# A nanobody for a bacterial cold shock domain

This site on a bacterial cold shock domain-containing protein poses a problem of mixed chemistry. Its strands expose aromatic rings among acidic and basic side chains, so a binder must cover a greasy surface while accommodating the charges around it. All structures and effects on binding here are computed predictions rather than measurements.

Target sequence: MAELKDGKIKWFDEKKGYGFIIDENDDLIFLHFSAVPTGEIKNLKSGTPVKFNSELDGEVLRAKDVTFN

Starting nanobody: EVQLLESGGGLVQPGGSLRLSCAASGRTRTLISMGWFRQAPGKGREFVATIFIATGSTYYGDSVKGRFTISRDNSKNTAYLQMNSLRAEDTAVYYCAAVTGYYDGEVREEDVDYWGQGTQVTVSS

Co-folded model of the target and the binder:
């Protein structure tokens, strides 16, 4: 139903457990490790294409349902 | 493009307080953090404080720790700097700064992507 968005990993800090996706409009989407399927954390290198949903929490877009193709 | 507009500067006596505001407009979802630098006459810009937009985490320069507090109103894209216990050496032009790139909690002048116009703070006896 909801169409997944396209973006790419801007950066991810494994020690802090978060980073950002940058979408096609250059908007930042906050990426917490819990939005990434188990076993996919190794794929969080800068520039990696992703598909995702996001939710607005205050002014912060937060990623969910992140998938890799 | 992001525009930053500072306000709240002025003249204050030593020991007094001021609150600076920085309103961001435009493509504000490209920002990772907002903060302040300051520049006294004849000196370079000195880091004052920064706040991570996504987490609310803050970081302060050593010269202002315990006296200044940075905060942000998430609904207004506005960062605030509450300056208490002001001293003559706090006299400077205060610049709002915004960052779009990666950093580890410290903000250097060369990492800043957008600057405000500056607001004068003068602390005089």
């Amino acid at each position: 139903m909801a169409e997944l968005k396209d973006g790419k990993i801007k950066w991810f800090d494994e020690k802090k457990g978060y980073g950002f996706i940058i979408d096609e409009n250059d908007d930042l989407i906050f990426l917490h490790f819990s939005a990434v399927p188990t076993g996919e954390i190794k794929n969080l290198k800068s520039g990696t294409p992703v598909k995702f949903n996001s939710e607005l929490d205050g002014e912060v877009l937060r990623a969910k349902d992140v998938t890799f193709n | 493009e992001v525009q930053l507009l500072e306000s709240g500067g002025g003249l204050v006596q030593p020991g007094g307080s001021l609150r600076l505001s920085c309103a961001a407009s435009g493509r504000t979802r490209t920002l990772i953090s907002m903060g302040w630098f300051r520049q006294a006459p004849g000196k370079g810009r000195e880091f004052v404080a920064t706040i991570f937009i996504a987490t609310g985490s803050t970081y302060y320069g050593d010269s202002v720790k315990g006296r200044f507090t940075i905060s942000r109103d998430n609904s207004k894209n506005t960062a605030y700097l509450q300056m208490n216990s002001l001293r003559a050496e706090d006299t400077a032009v205060y610049y709002c700064a915004a960052v779009t790139g990666y950093y580890d909690g410290e903000v250097r002048e060369e990492d800043v992507d957008y600057w405000g116009q500056g607001t004068q703070v003068t602390v005089s006896s």

Numbering runs sequentially along each chain, without an antibody scheme, and all edits are to the binder. Initially, CDR1 meets target residues N25, D27 and L28. Binder I32 and CDR2 cover the target's aromatic patch (W11, Y18, F20 and F30), while CDR3 reaches target K10, W11 and D13.

## 1. S33A, T100K, G101D

For this variant, the predicted binding affinity improves. In CDR3, D101 forms a salt bridge with target K10, which glycine only grazed. K100 loses the threonine's backbone hydrogen bond to K10, and CDR1 position 33 makes no steady contact either way. Framework R72 also loses its salt bridge to target E59. The new charge pair plausibly helps, although it is not isolated. All three edits enter the working design.

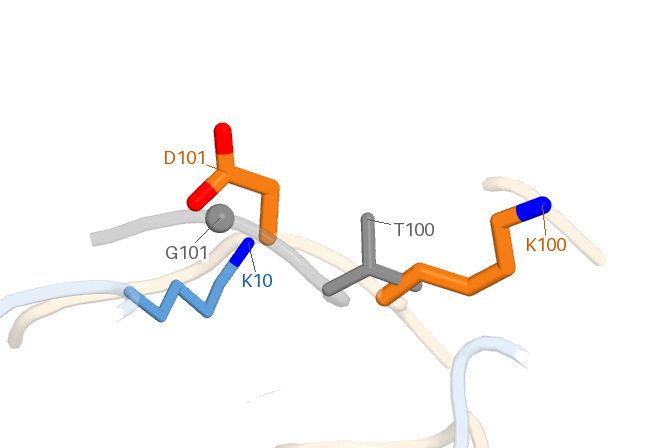
T100K and G101D near target K10, with old side chains gray, new ones orange and target residues blue. Here and below, any dashes link polar atoms that lie close in one sampled model; the text follows the consensus of the predictions, so the two can differ.

## 2. I53F, D101Y, Y102S

The way I see it, this set is a large predicted loss for binding, with no reliable pose to inspect. Tyrosine cannot replace D101's charge pairing with target K10, which may matter most: I53 in CDR2 and Y102 in CDR3 only brushed target V60 and W11, respectively.

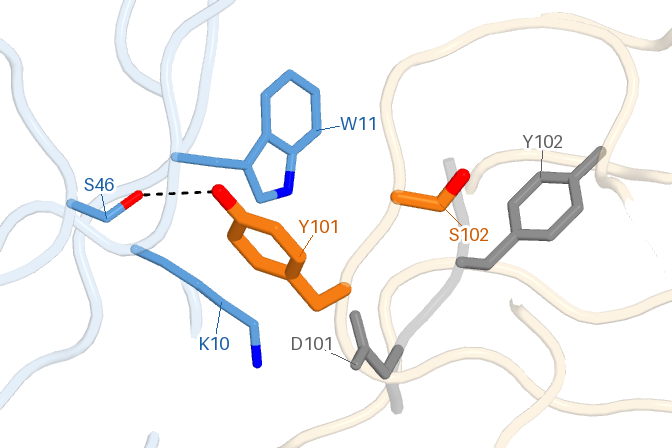
D101Y and Y102S beside target K10 and W11.

## 3. R27A, R29F, K100Y

The modelled interface binds far worse, and its geometry is uncertain. In CDR1, R27 paired with target D27 and hydrogen-bonded to the N25 backbone, while R29 paired with target E59. Removing both positive charges probably leaves this acidic edge poorly matched. K100 had little contact to lose.

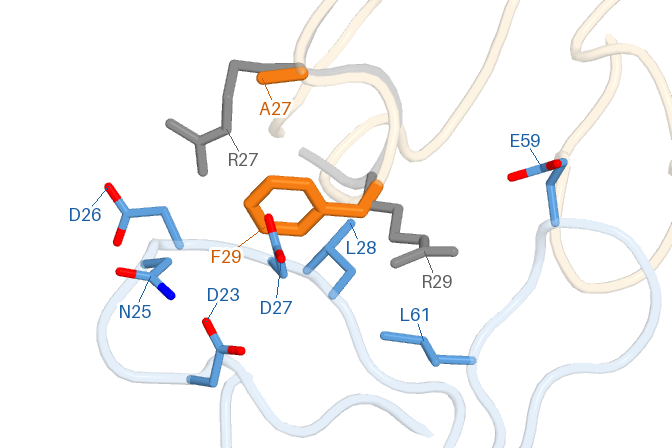
R29F and R27A laid onto the earlier pose, near target N25, D27 and E59.

## 4. R27H, I32L, A54W

This set is predicted to underperform the working design badly, and it cannot be placed confidently. Histidine is a shorter, mostly neutral substitute for R27. Leucine reshapes the CDR1 contact with target W11, F20 and L28, and tryptophan may be too bulky where A54 in CDR2 sat against target F20 and F30.

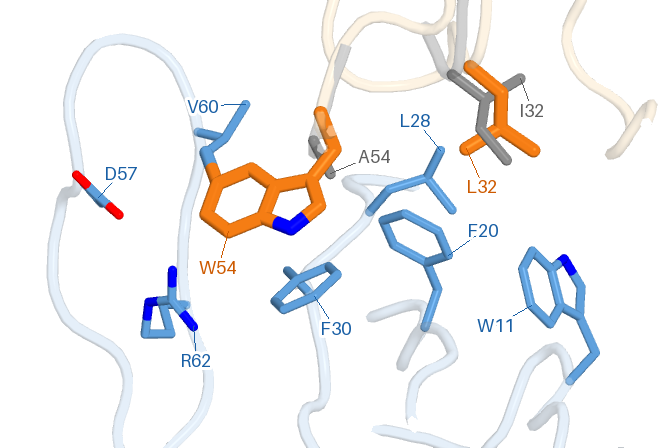
A54W and I32L among target W11, F20, L28 and F30.

## 5. R27A, T30R, I32F

This variant behaves as a severely compromised binder in the prediction, with no dependable pose. Arginine at CDR1 position 30, beside target D26, evidently does not make up for the other edits. These remove R27's salt bridge and put a large ring where I32 already met target W11, F20 and L28.

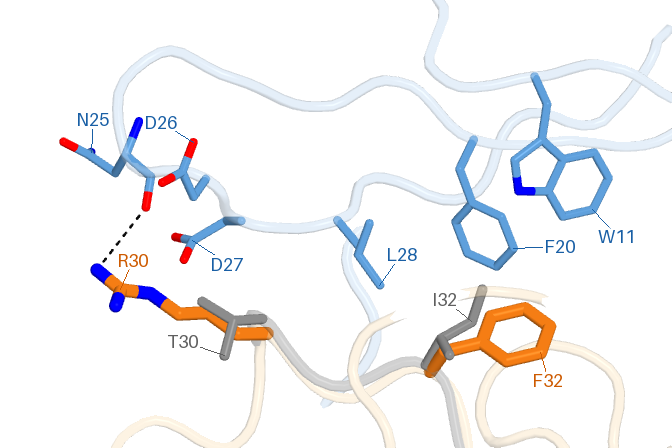
I32F and T30R near target W11, F20, D26 and L28.

## 6. R27L, L31K, Y103M

These edits give a much worse predicted binder whose placement is unclear. Leucine cannot keep R27's polar contacts, and methionine lacks the ring and hydroxyl with which Y103 in CDR3 lay against target W11 and hydrogen-bonded to D13. Lysine adds charge where binder L31 skimmed hydrophobic target L28.

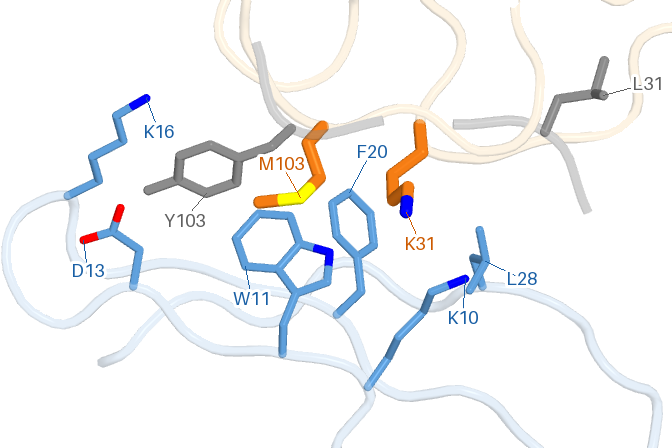
Y103M and L31K near target W11, D13 and L28.

## 7. R27Y, R29I, Y103E

The predicted affinity declines steeply, and no convincing pose emerges. Both CDR1 arginines give way to uncharged residues, forfeiting their salt bridges to target D27 and E59. Glutamate at 103 could also repel target D13, the tyrosine's hydrogen-bond partner.

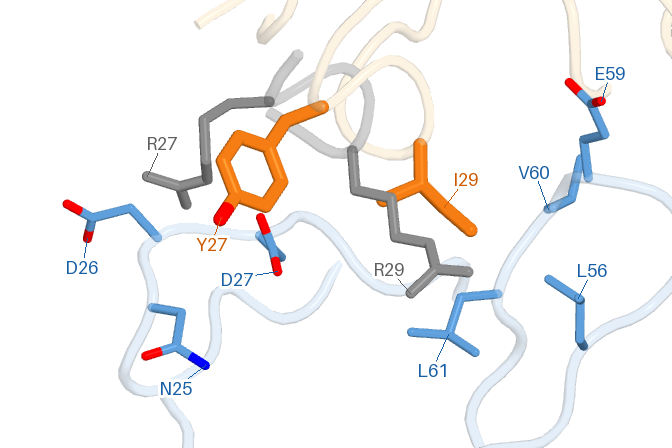
R29I and R27Y near target N25, D27 and E59.

## 8. T30R, F52M, D101G

I read this set as a predicted loss for binding. R30 gains a salt bridge with target D26, and M52 in CDR2 keeps the phenylalanine's contacts with target W11, Y18 and F20. Glycine at 101 gives up the salt bridge to target K10. That suggests the aspartate is useful here, though methionine may also fit the rings less well.

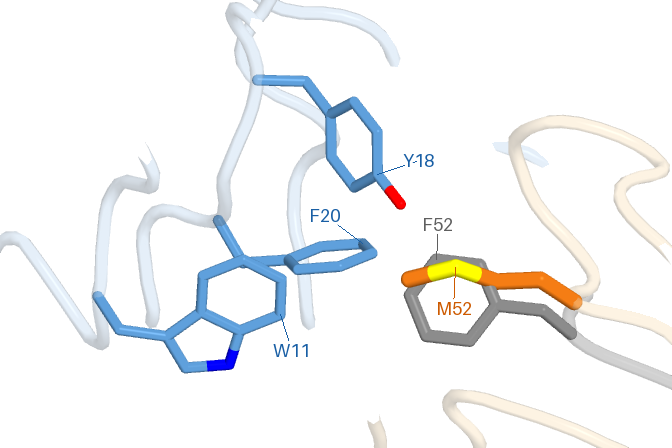
F52M against target W11, Y18 and F20.

## 9. R27P, I32V, Y103F

This variant's interface is expected to bind far worse, and its pose is unresolved. Valine trims binder I32, and phenylalanine drops the hydroxyl that bonded to target D13. Proline is the harshest edit chemically, removing R27's charge and constraining the CDR1 backbone.

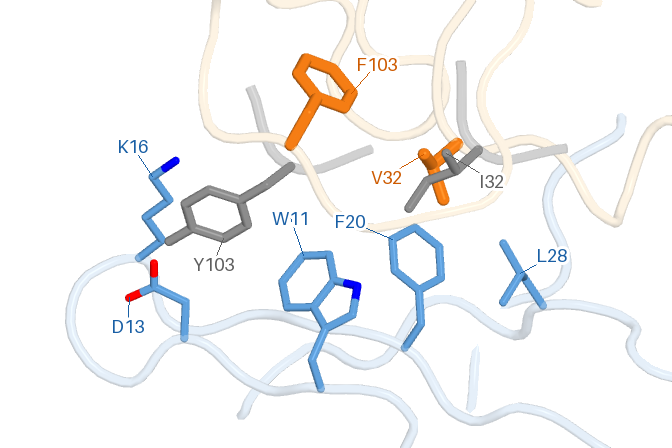
I32V and Y103F near target W11, D13, F20 and L28.

## 10. R27K, A54Q, D104Q

This set falls far short of the working design in predicted binding, without a trustworthy pose. Lysine keeps R27's charge but not its hydrogen-bonding geometry. Glutamine at 54 may crowd target F20 and F30, while at 104 in CDR3 it removes the salt bridge to target K16. Whether lysine alone would serve remains open.

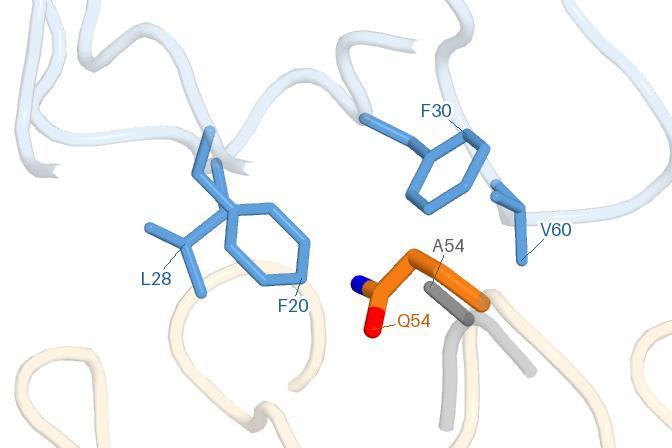
A54Q beside target F20 and F30.

## 11. R27N, R29N, K100E

As modelled, this variant is a badly weakened binder with no settled position. Asparagine can hydrogen-bond but lacks the reach and charge that the arginines offered target D27 and E59. Any attraction between E100 and target K10 appears insufficient to compensate.

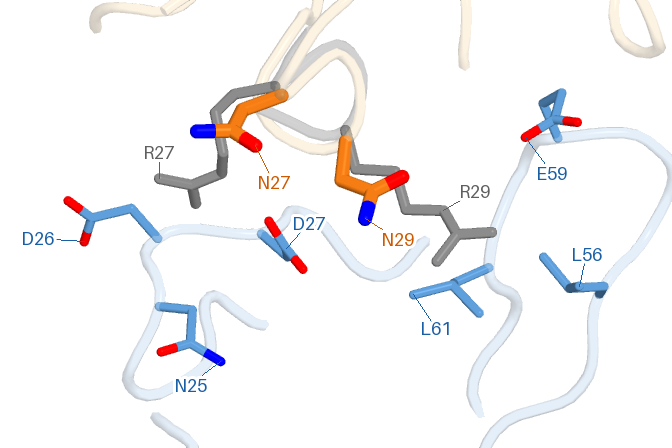
R29N and R27N laid onto the earlier pose, near target N25, D27 and E59.

## 12. I32A, V99L, Y102E

These edits make a far better predicted binder. Where Y102 only grazed target W11, E102 lies against W11, Y18 and F20 and hydrogen-bonds to Y18. Glutamate's methylenes can rest on rings while its carboxylate accepts a bond from the tyrosine hydroxyl.

A32 withdraws from target W11 and F20, and binder F52 stops packing against target Y18 and F20, so the smaller alanine may make room for CDR3. L99, like the valine, has no steady contact. New hydrogen bonds join framework N74 to the target D57 backbone, the K100 backbone to target K10, and D101 to target W11. No edit can take sole credit, and all three join the working design.

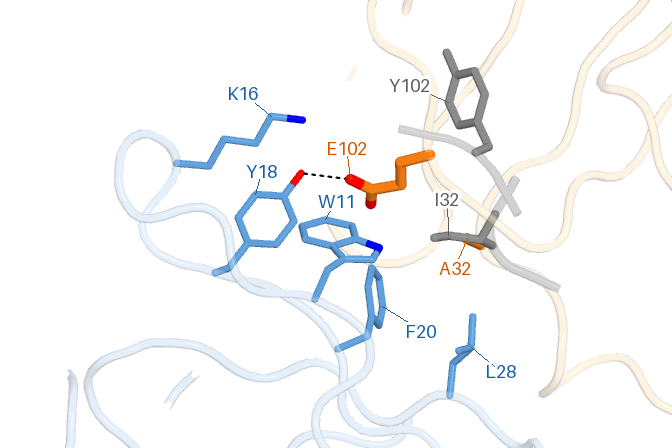
Y102E and I32A among target W11, Y18, F20 and L28.

## 13. F52A, L99I, E102Y

Predicted affinity drops sharply for this variant. The restored tyrosine only brushes target W11, and the hydrogen bonds from binder N74 and D101 disappear. D101 pairs with target K10 again and Y103 returns to target W11, without rescuing the design. This points to E102 as important, although A52 also loses light contacts with target K16 and Y18. Position 99 still makes no steady contact.

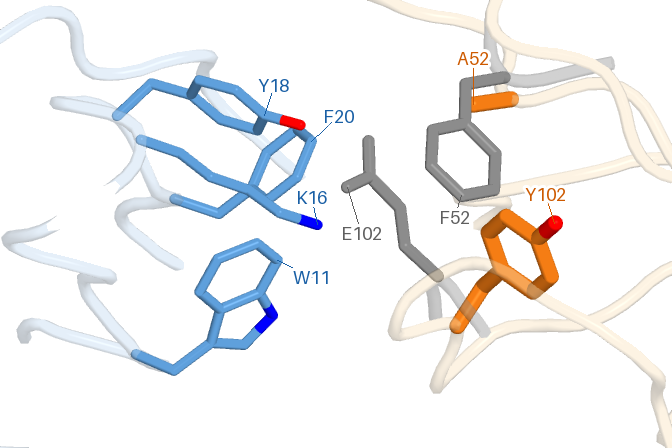
E102Y and F52A near target W11, K16, Y18 and F20.

## 14. T30K, A32V, E102V

To my eye, this set is a heavy predicted loss, and it leaves no credible pose. Valine at 102 cannot hydrogen-bond to target Y18, and valine at 32 may reclaim space that CDR3 needs. Lysine at 30 could pair with target D26, but no such benefit is apparent.

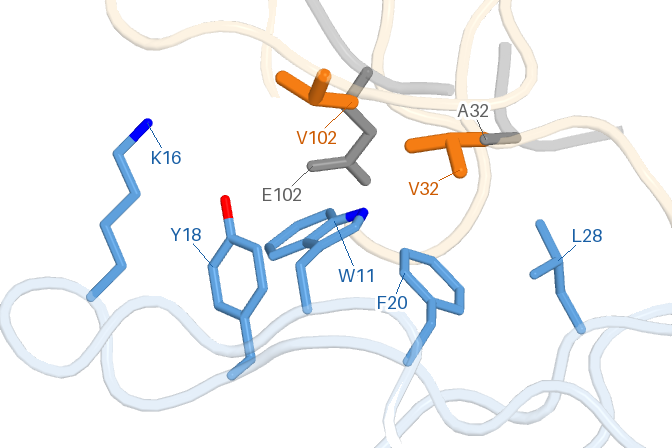
E102V and A32V among target W11, Y18, F20 and L28.

## 15. I53F, A54R, D104Q

The computed interface binds much worse, with the binder's position in doubt. A54 sat against target F20 and F30, its backbone hydrogen-bonded to target R62, so arginine may bring both crowding and repulsion. Phenylalanine adds bulk near target V60, and Q104 cannot keep the salt bridge to target K16.

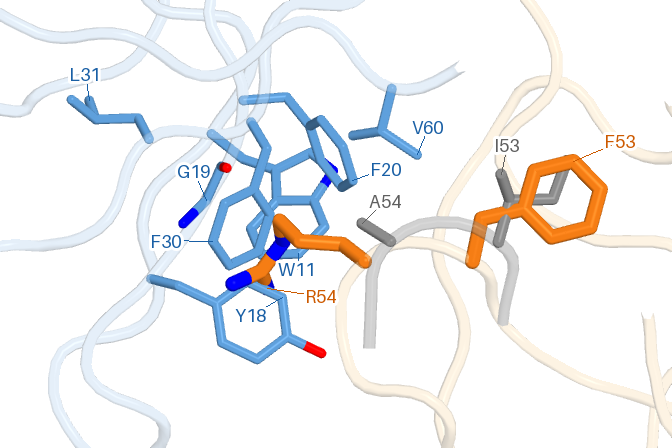
A54R and I53F laid onto the earlier pose, near target F20, F30 and V60.

## 16. R29Y, I53M, A54Q

This set is predicted to trail the working design by a wide margin, and its pose is unreliable. Tyrosine replaces an arginine that rested on target D27 and L61, and methionine alters a marginal contact with target V60. Glutamine again enlarges position 54, which may be too tight for it.

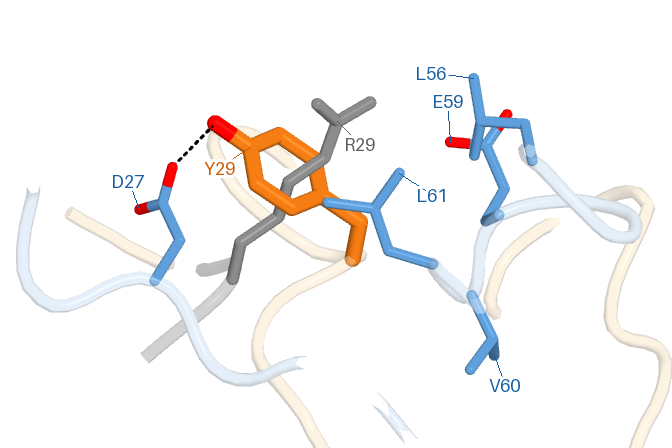
R29Y near target D27, E59 and L61.

## The resulting design

Design 12 is the best overall, with a confidently modelled interface and far better predicted binding than the start. It carries I32A, S33A, V99L, T100K, G101D and Y102E.

Final sequence: EVQLLESGGGLVQPGGSLRLSCAASGRTRTLAAMGWFRQAPGKGREFVATIFIATGSTYYGDSVKGRFTISRDNSKNTAYLQMNSLRAEDTAVYYCAALKDEYDGEVREEDVDYWGQGTQVTVSS

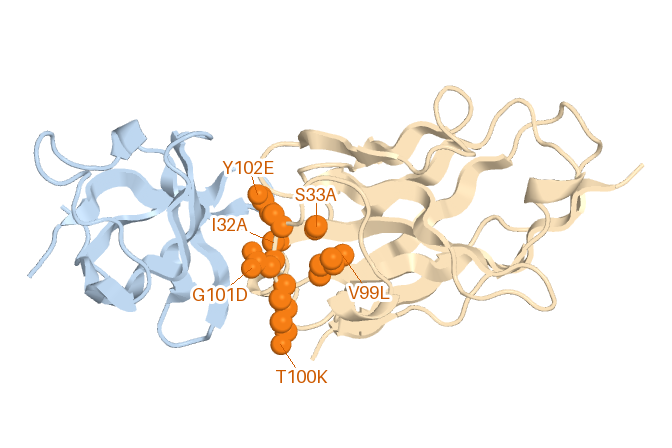
The final complex, with the target pale blue, the binder pale orange and side chains that differ from the start as orange spheres.

## What this target wants

On the aromatic patch, the predictions favor glutamate at binder position 102, lying across target W11, Y18 and F20, together with a small residue at 32. Binder A54 and T55 cover the rest of the patch around target F30. Every design with a larger residue at 54 fares much worse, so bulk there looks risky.

Around the patch, they favor arginines at 27 and 29 along the target's acidic edge, D101 hydrogen-bonding to target W11, and D104 pairing with target K16. Framework N74 and N77 add contacts around target D57 and E59. Every design that replaces R27 loses a dependable pose, while adding positive charge at 30 never accompanies a gain.

Because every edit comes with others, these preferences are inferences. On that basis, the predictions argue against removing the CDR1 arginines, crowding position 54, or trading E102 for an aromatic or hydrophobic side chain.